Designing an antibody against an ACT domain-containing protein

A tyrosine, the site's only aromatic residue, ends the acidic tail of the target, an ACT domain-containing protein from Oscillospiraceae. The site spans this tail and a neighboring helical surface.

Target: MKFRLTIDIDELNYAQAIRAILPFVKKEDIPLPEMVLSAAESPGVLENFLKFIPREKQDELILKTFDKNKVRIIAKAHRTAAKYGVDMKISDVSLEERTDDVIVY

Starting antibody Fv: VH: EVKLVESGGGLVQPGGSLTLSCATSGFSVKLRNLYWVRQTPEKRLEWVAYIRRGKGNKYYSDAVKGRFTISRDNAKNTLFLQMSRLKSEDTAVYYCARTRDSPLDYWGQGTSVTVSS VL: DVVMTQTPLSLPVSLGDQASISCRSSQSLLNSRGNNLLHWYLQKPGQSPKLLIYKASNRASGVPDRFSGSGSGTDFTLKISRVEAEDLGVYFCSQNIQTPRVTFGGGTKLEIK

Numbering is sequential along each chain, rather than by an antibody scheme. All structures and binding effects here are computed, not measured.

Heavy-chain S28 hydrogen-bonds to target E60 and K64, heavy-chain R32 pairs with target E56 and E97, and heavy-chain R52 contacts target D101 and I103. Is heavy-chain S28M, R32Q and R52T a beneficial, detrimental or neutral combination?

Result: Neutral, by prediction, so the starting design remains the current lead. The methionine rests against target K64, the glutamine loses both salt bridges, and the threonine only grazes target I103. New contacts from the third heavy-chain loop may compensate.

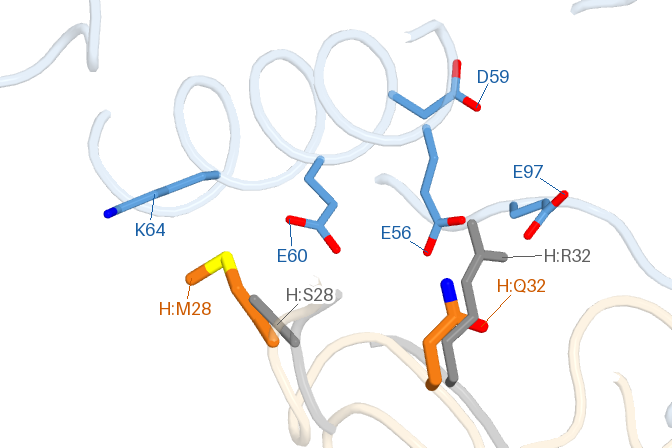
Heavy-chain S28M and R32Q near target E56, E60, K64 and E97, with old side chains gray, new ones orange and target residues blue. These views use one predicted model apiece and draw its polar contacts as dashes; the description keeps to bonds found in a majority of the models.

Heavy-chain R100 forms salt bridges with target E56 and D59, while light-chain N35 hydrogen-bonds to target D100. Can I order heavy-chain R100Y with light-chain N35T without worrying about losing binding?

Result: No, predicted binding drops sharply. The variant has no reliable modelled placement, plausibly because it removes a positive charge facing the acidic helix.

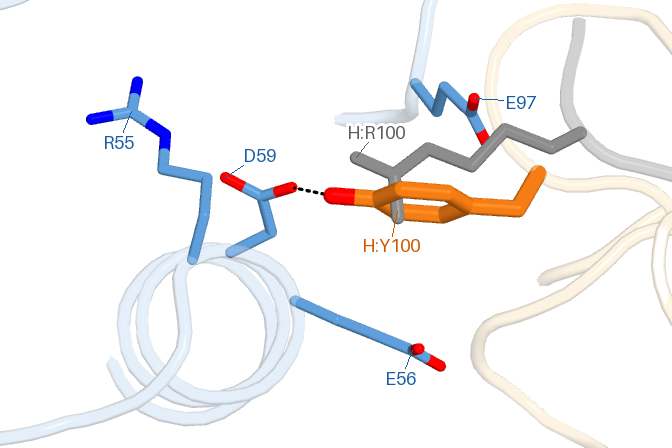
Heavy-chain R100Y near target R55, E56, D59 and E97.

Heavy-chain K55 has no stable target contact, and heavy-chain R98 pairs with target E56. Is the heavy-chain K55N and R98Y variant predicted to be the better binder?

Result: Yes, predicted better, and it becomes the current lead. The asparagine stays free and the tyrosine just brushes target E60. The benefit may be indirect, as heavy-chain K30 and L31 now reach target D67.

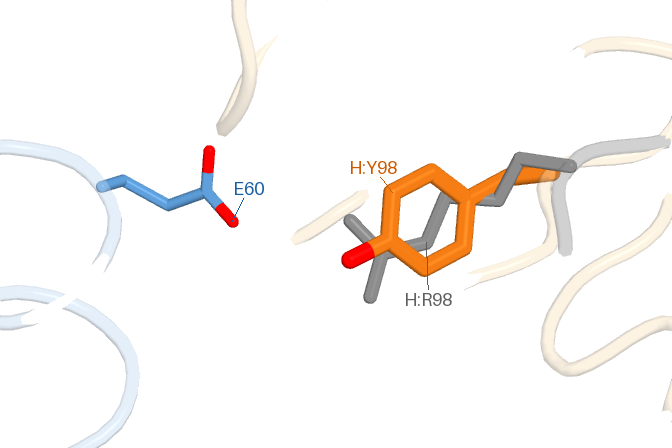
Heavy-chain R98Y near target E60, with the old binder laid onto the new pose.

Heavy-chain Y98 grazes target E60, heavy-chain S102 bonds through its backbone to target D101, and light-chain R33 contacts target T99 and D100. Up, down or flat: how do heavy-chain Y98F and S102V with light-chain R33F affect binding?

Result: Far down, in the prediction, with no trustworthy arrangement of the complex. Losing the arginine's salt bridge to target D100 may contribute, but no mutation is isolated.

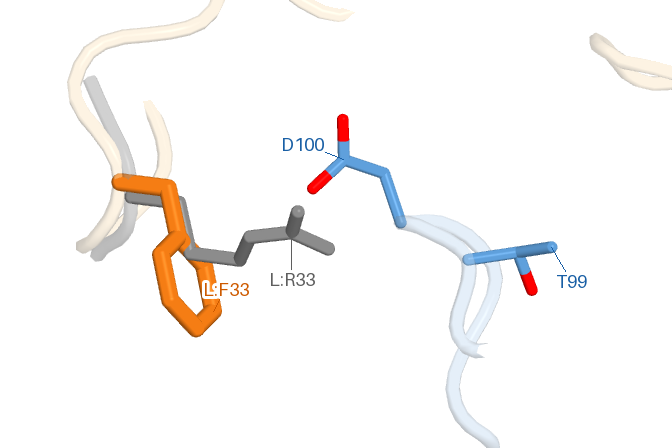
Light-chain R33F near target T99 and D100, with the variant laid onto the earlier design's pose.

Heavy-chain G54 makes no lasting contact, while light-chain N35 hydrogen-bonds to target D100. If we swap in heavy-chain G54N and light-chain N35T, does the binder hold on any differently?

Result: Yes, it is predicted to hold on better, and both mutations are kept. The new asparagine hydrogen-bonds to target E96, which may outweigh the threonine touching target D100 without a hydrogen bond. This also points to heavy-chain R100Y as the likelier cause of the earlier loss.

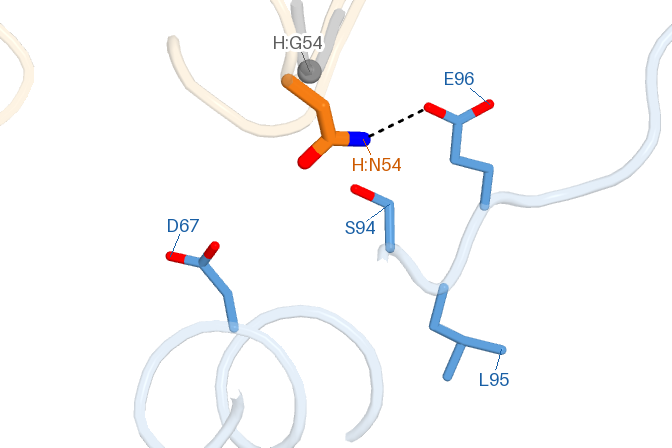
Heavy-chain G54N near target D67, S94, L95 and E96.

Heavy-chain R53 contacts target E96 and E97, heavy-chain Y98 skims target E60, and heavy-chain D105 has no steady partner. Which label fits heavy-chain R53Q, Y98R and D105Q: beneficial, detrimental or neutral?

Result: Beneficial, as computed, and all three carry forward. Heavy-chain Q53 gives up the salt bridge to target E96 but keeps the other contacts, and the restored arginine pairs with target E56. Removing an aspartate may also suit this acidic site.

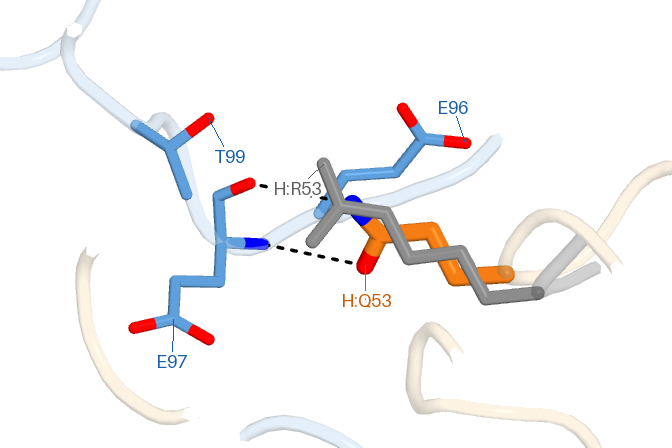
Heavy-chain R53Q near target E96, E97 and T99.

Heavy-chain K30 forms a salt bridge with target D67, and heavy-chain L31 lies against target L63, K64 and D67. Can I order heavy-chain K30Y and L31Y without risking binding?

Result: No, binding is expected to drop. Heavy-chain Y31 adds a hydrogen bond to target D67, but heavy-chain Y30 hardly reaches it. The lost charge pair may matter more than the added bond.

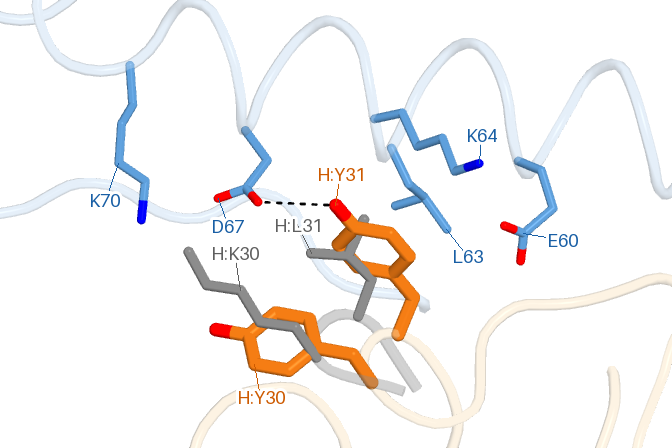
Heavy-chain K30Y and L31Y near target L63, K64, D67 and K70.

Heavy-chain Q53 and N54 both contact target E96, and light-chain T35 rests on target D100. Is a variant with heavy-chain Q53R and N54G plus light-chain T35N predicted to bind better?

Result: No, predicted far worse. The arginine regains its salt bridge to target E96, but the glycine loses target S94 and E96, and the asparagine scarcely meets target D100. Undoing the earlier favorable pair probably costs more than the charge returns.

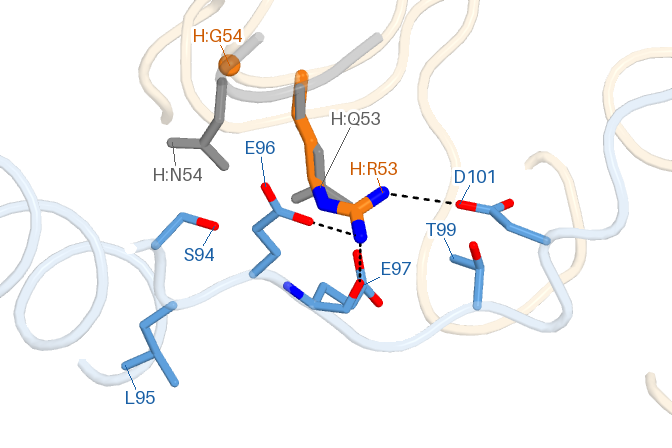
Heavy-chain Q53R and N54G near target S94, E96 and E97.

Heavy-chain Q53 and D101 both hydrogen-bond to target E97, with the aspartate close to like-charged target D100. Do heavy-chain Q53Y and D101S send binding up, down or leave it flat?

Result: Steeply down, as modelled. The serine keeps its backbone bond and removes the repulsion, but the tyrosine bonds to target L95 instead of E97. Its bulk may shift the loop, since heavy-chain R52 releases target V104 and Y105.

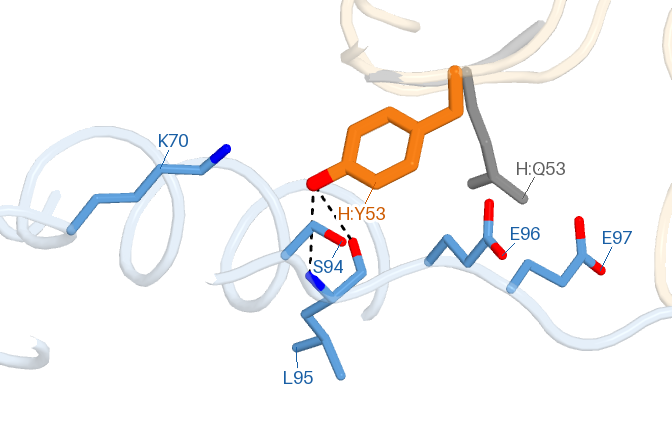
Heavy-chain Q53Y near target L95, E96 and E97.

Heavy-chain L31 sits on the target helix, heavy-chain N55 grazes target Y105, and heavy-chain Y59 contacts target V104 and Y105. With heavy-chain L31F, N55G and Y59R swapped in, does the hold change?

Result: Yes, the predicted hold is much weaker. The phenylalanine keeps the same neighbors and the arginine still reaches the tail, but heavy-chain K30 and R52 lose contacts. A larger ring or a looser loop may be responsible.

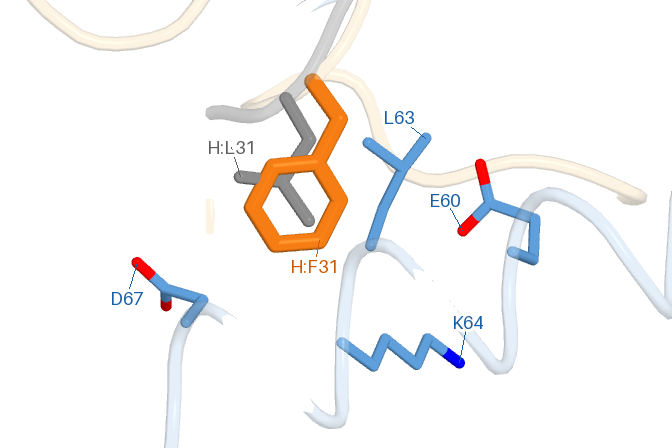
Heavy-chain L31F near target E60, L63, K64 and D67.

Heavy-chain D101 lies near negatively charged target D100, and light-chain P100 leans on target V104. Is heavy-chain D101N with light-chain P100L beneficial, detrimental or neutral?

Result: Neutral in the prediction, so neither is adopted. The asparagine keeps the backbone bond to target E97, and the leucine still meets target V104. Easing the repulsion seems insufficient in this pairing.

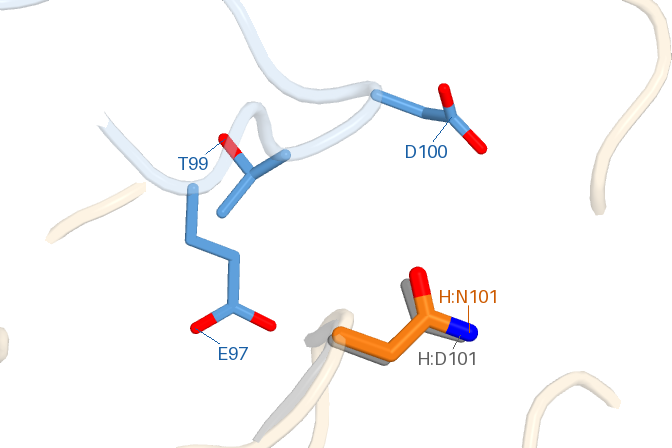
Heavy-chain D101N near target E97, T99 and D100.

Heavy-chain Y59 contacts target V104 and Y105, and light-chain T99 hydrogen-bonds to target D101. Can I order heavy-chain Y59R with light-chain T99S without losing binding?

Result: Yes, predicted binding holds steady, and the current lead stays. The serine preserves the hydrogen bond, while the arginine only brushes target Y105. The tyrosine appears replaceable here, so its removal alone probably does not explain the earlier large drop.

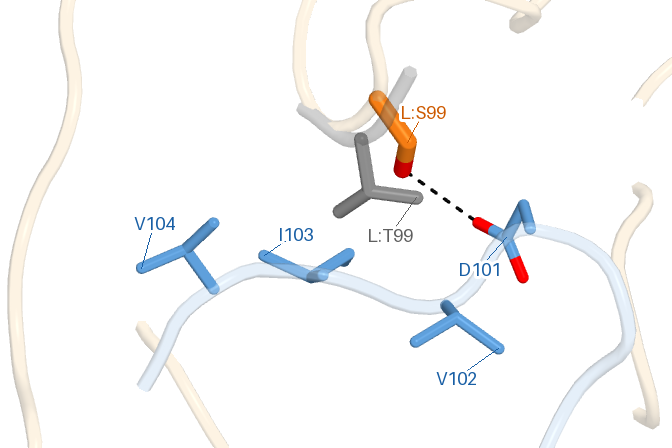
Light-chain T99S near target D101, V102, I103 and V104.

Heavy-chain R52 pairs with target E96, heavy-chain R100 pairs with target E56 and D59, and light-chain L37 touches target D100 and D101. Do heavy-chain R52Y and R100E with light-chain L37Y make a better predicted binder?

Result: No, predicted far worse, and no dependable pose emerges. Removing two arginines and placing a glutamate opposite acidic residues likely turns attraction into repulsion.

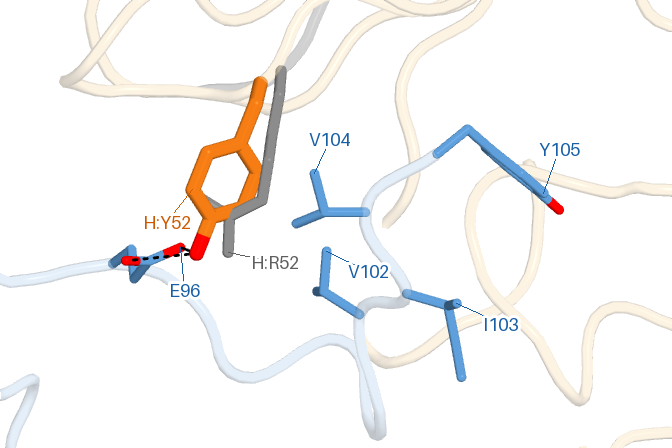
Heavy-chain R52Y near target E96, V104 and Y105.

Light-chain L37 touches target D100 and D101, light-chain I97 bonds backbone to backbone with target V102, and light-chain P100 meets target V104. Up, down or flat for light-chain L37E, I97G and P100N?

Result: Flat, as computed, and none is kept. The glutamate touches target V102, the asparagine loses contact, and the glycine retains the backbone bond, which needs no side chain. Heavy-chain R52 releases the tail's tip here too, so that change alone seems not to explain the other losses.

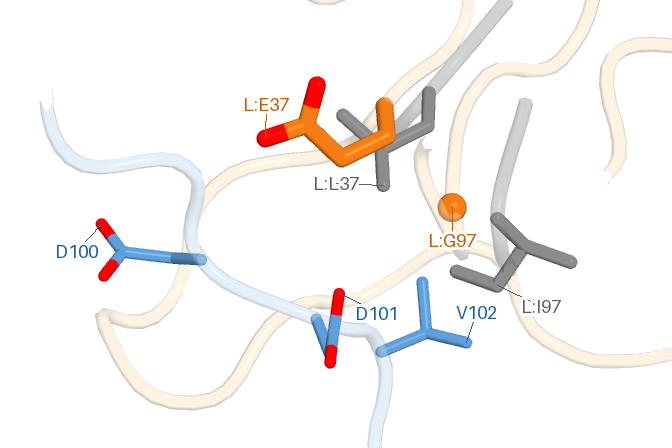
Light-chain L37E and I97G near target D100, D101 and V102.

Heavy-chain D101 still sits near target D100, and heavy-chain S102 now has no stable contact. If we swap in heavy-chain D101N and S102T, does the binder grip differently?

Result: Yes, the modelled grip improves, and this becomes the current lead. The asparagine removes the repulsion, and the threonine hydrogen-bonds to the backbone of target D100. Since the other heavy-chain D101N variant is neutral, the threonine probably contributes, alone or with its neighbor.

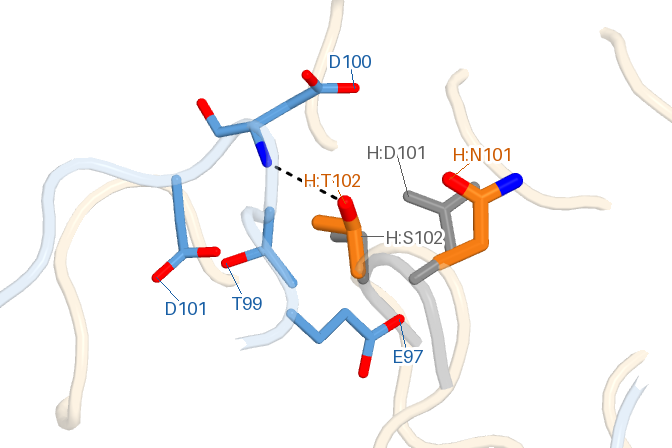
Heavy-chain D101N and S102T near target E97, T99 and D100.

Heavy-chain Q53 contacts target E96 and the backbone of target E97, while heavy-chain N55 skims target Y105. Are heavy-chain Q53H and N55K together beneficial, detrimental or neutral?

Result: Strongly detrimental, by prediction. The histidine bonds to target E96 but loses target E97, and the lysine touches target D92 close to positively charged target R4. Either the lost bond or the repulsion could be to blame.

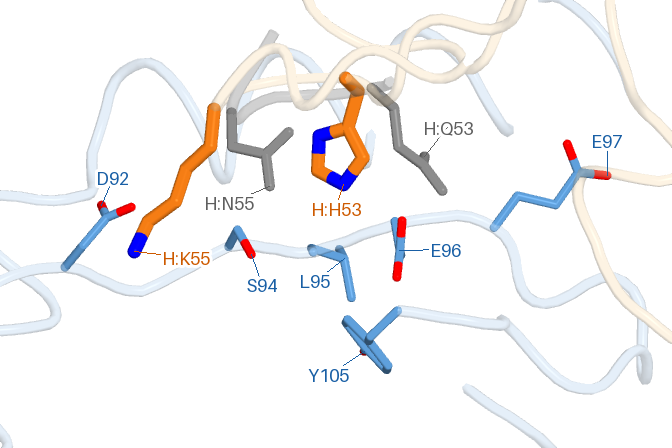
Heavy-chain Q53H and N55K near target D92, E96, E97 and Y105.

The best design overall carries heavy-chain R53Q, G54N, K55N, D101N, S102T and D105Q with light-chain N35T, and is predicted to bind far better than the start.

Final design: VH: EVKLVESGGGLVQPGGSLTLSCATSGFSVKLRNLYWVRQTPEKRLEWVAYIRQNNGNKYYSDAVKGRFTISRDNAKNTLFLQMSRLKSEDTAVYYCARTRNTPLQYWGQGTSVTVSS VL: DVVMTQTPLSLPVSLGDQASISCRSSQSLLNSRGTNLLHWYLQKPGQSPKLLIYKASNRASGVPDRFSGSGSGTDFTLKISRVEAEDLGVYFCSQNIQTPRVTFGGGTKLEIK

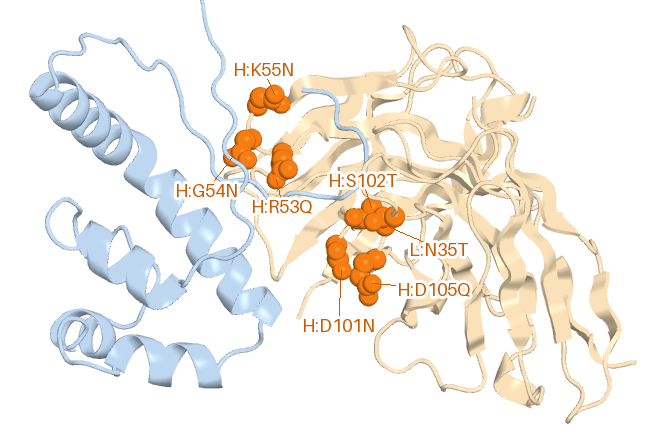
The whole final complex, with the target pale blue, the binder pale orange and side chains that differ from the start as orange spheres.

What does this target want from a binder? The predictions favor positive side chains facing its acids: heavy-chain R32, R98 and R100 around target E56, heavy-chain K30 at target D67, heavy-chain R52 at target E96, and light-chain K55 at target D100. Not every salt bridge is essential, but both variants replacing heavy-chain R100 fare very badly.

Along target E96 to D100, they favor neutral hydrogen-bonding residues, namely heavy-chain Q53, N54, N101 and T102. The third light-chain loop holds target V102 largely through backbone bonds and tolerates several substitutions. Judging from mutations made in combination, the predictions argue against aromatics in place of heavy-chain K30 and L31, replacements for heavy-chain Q53, and a negative charge opposite target E56 and D59.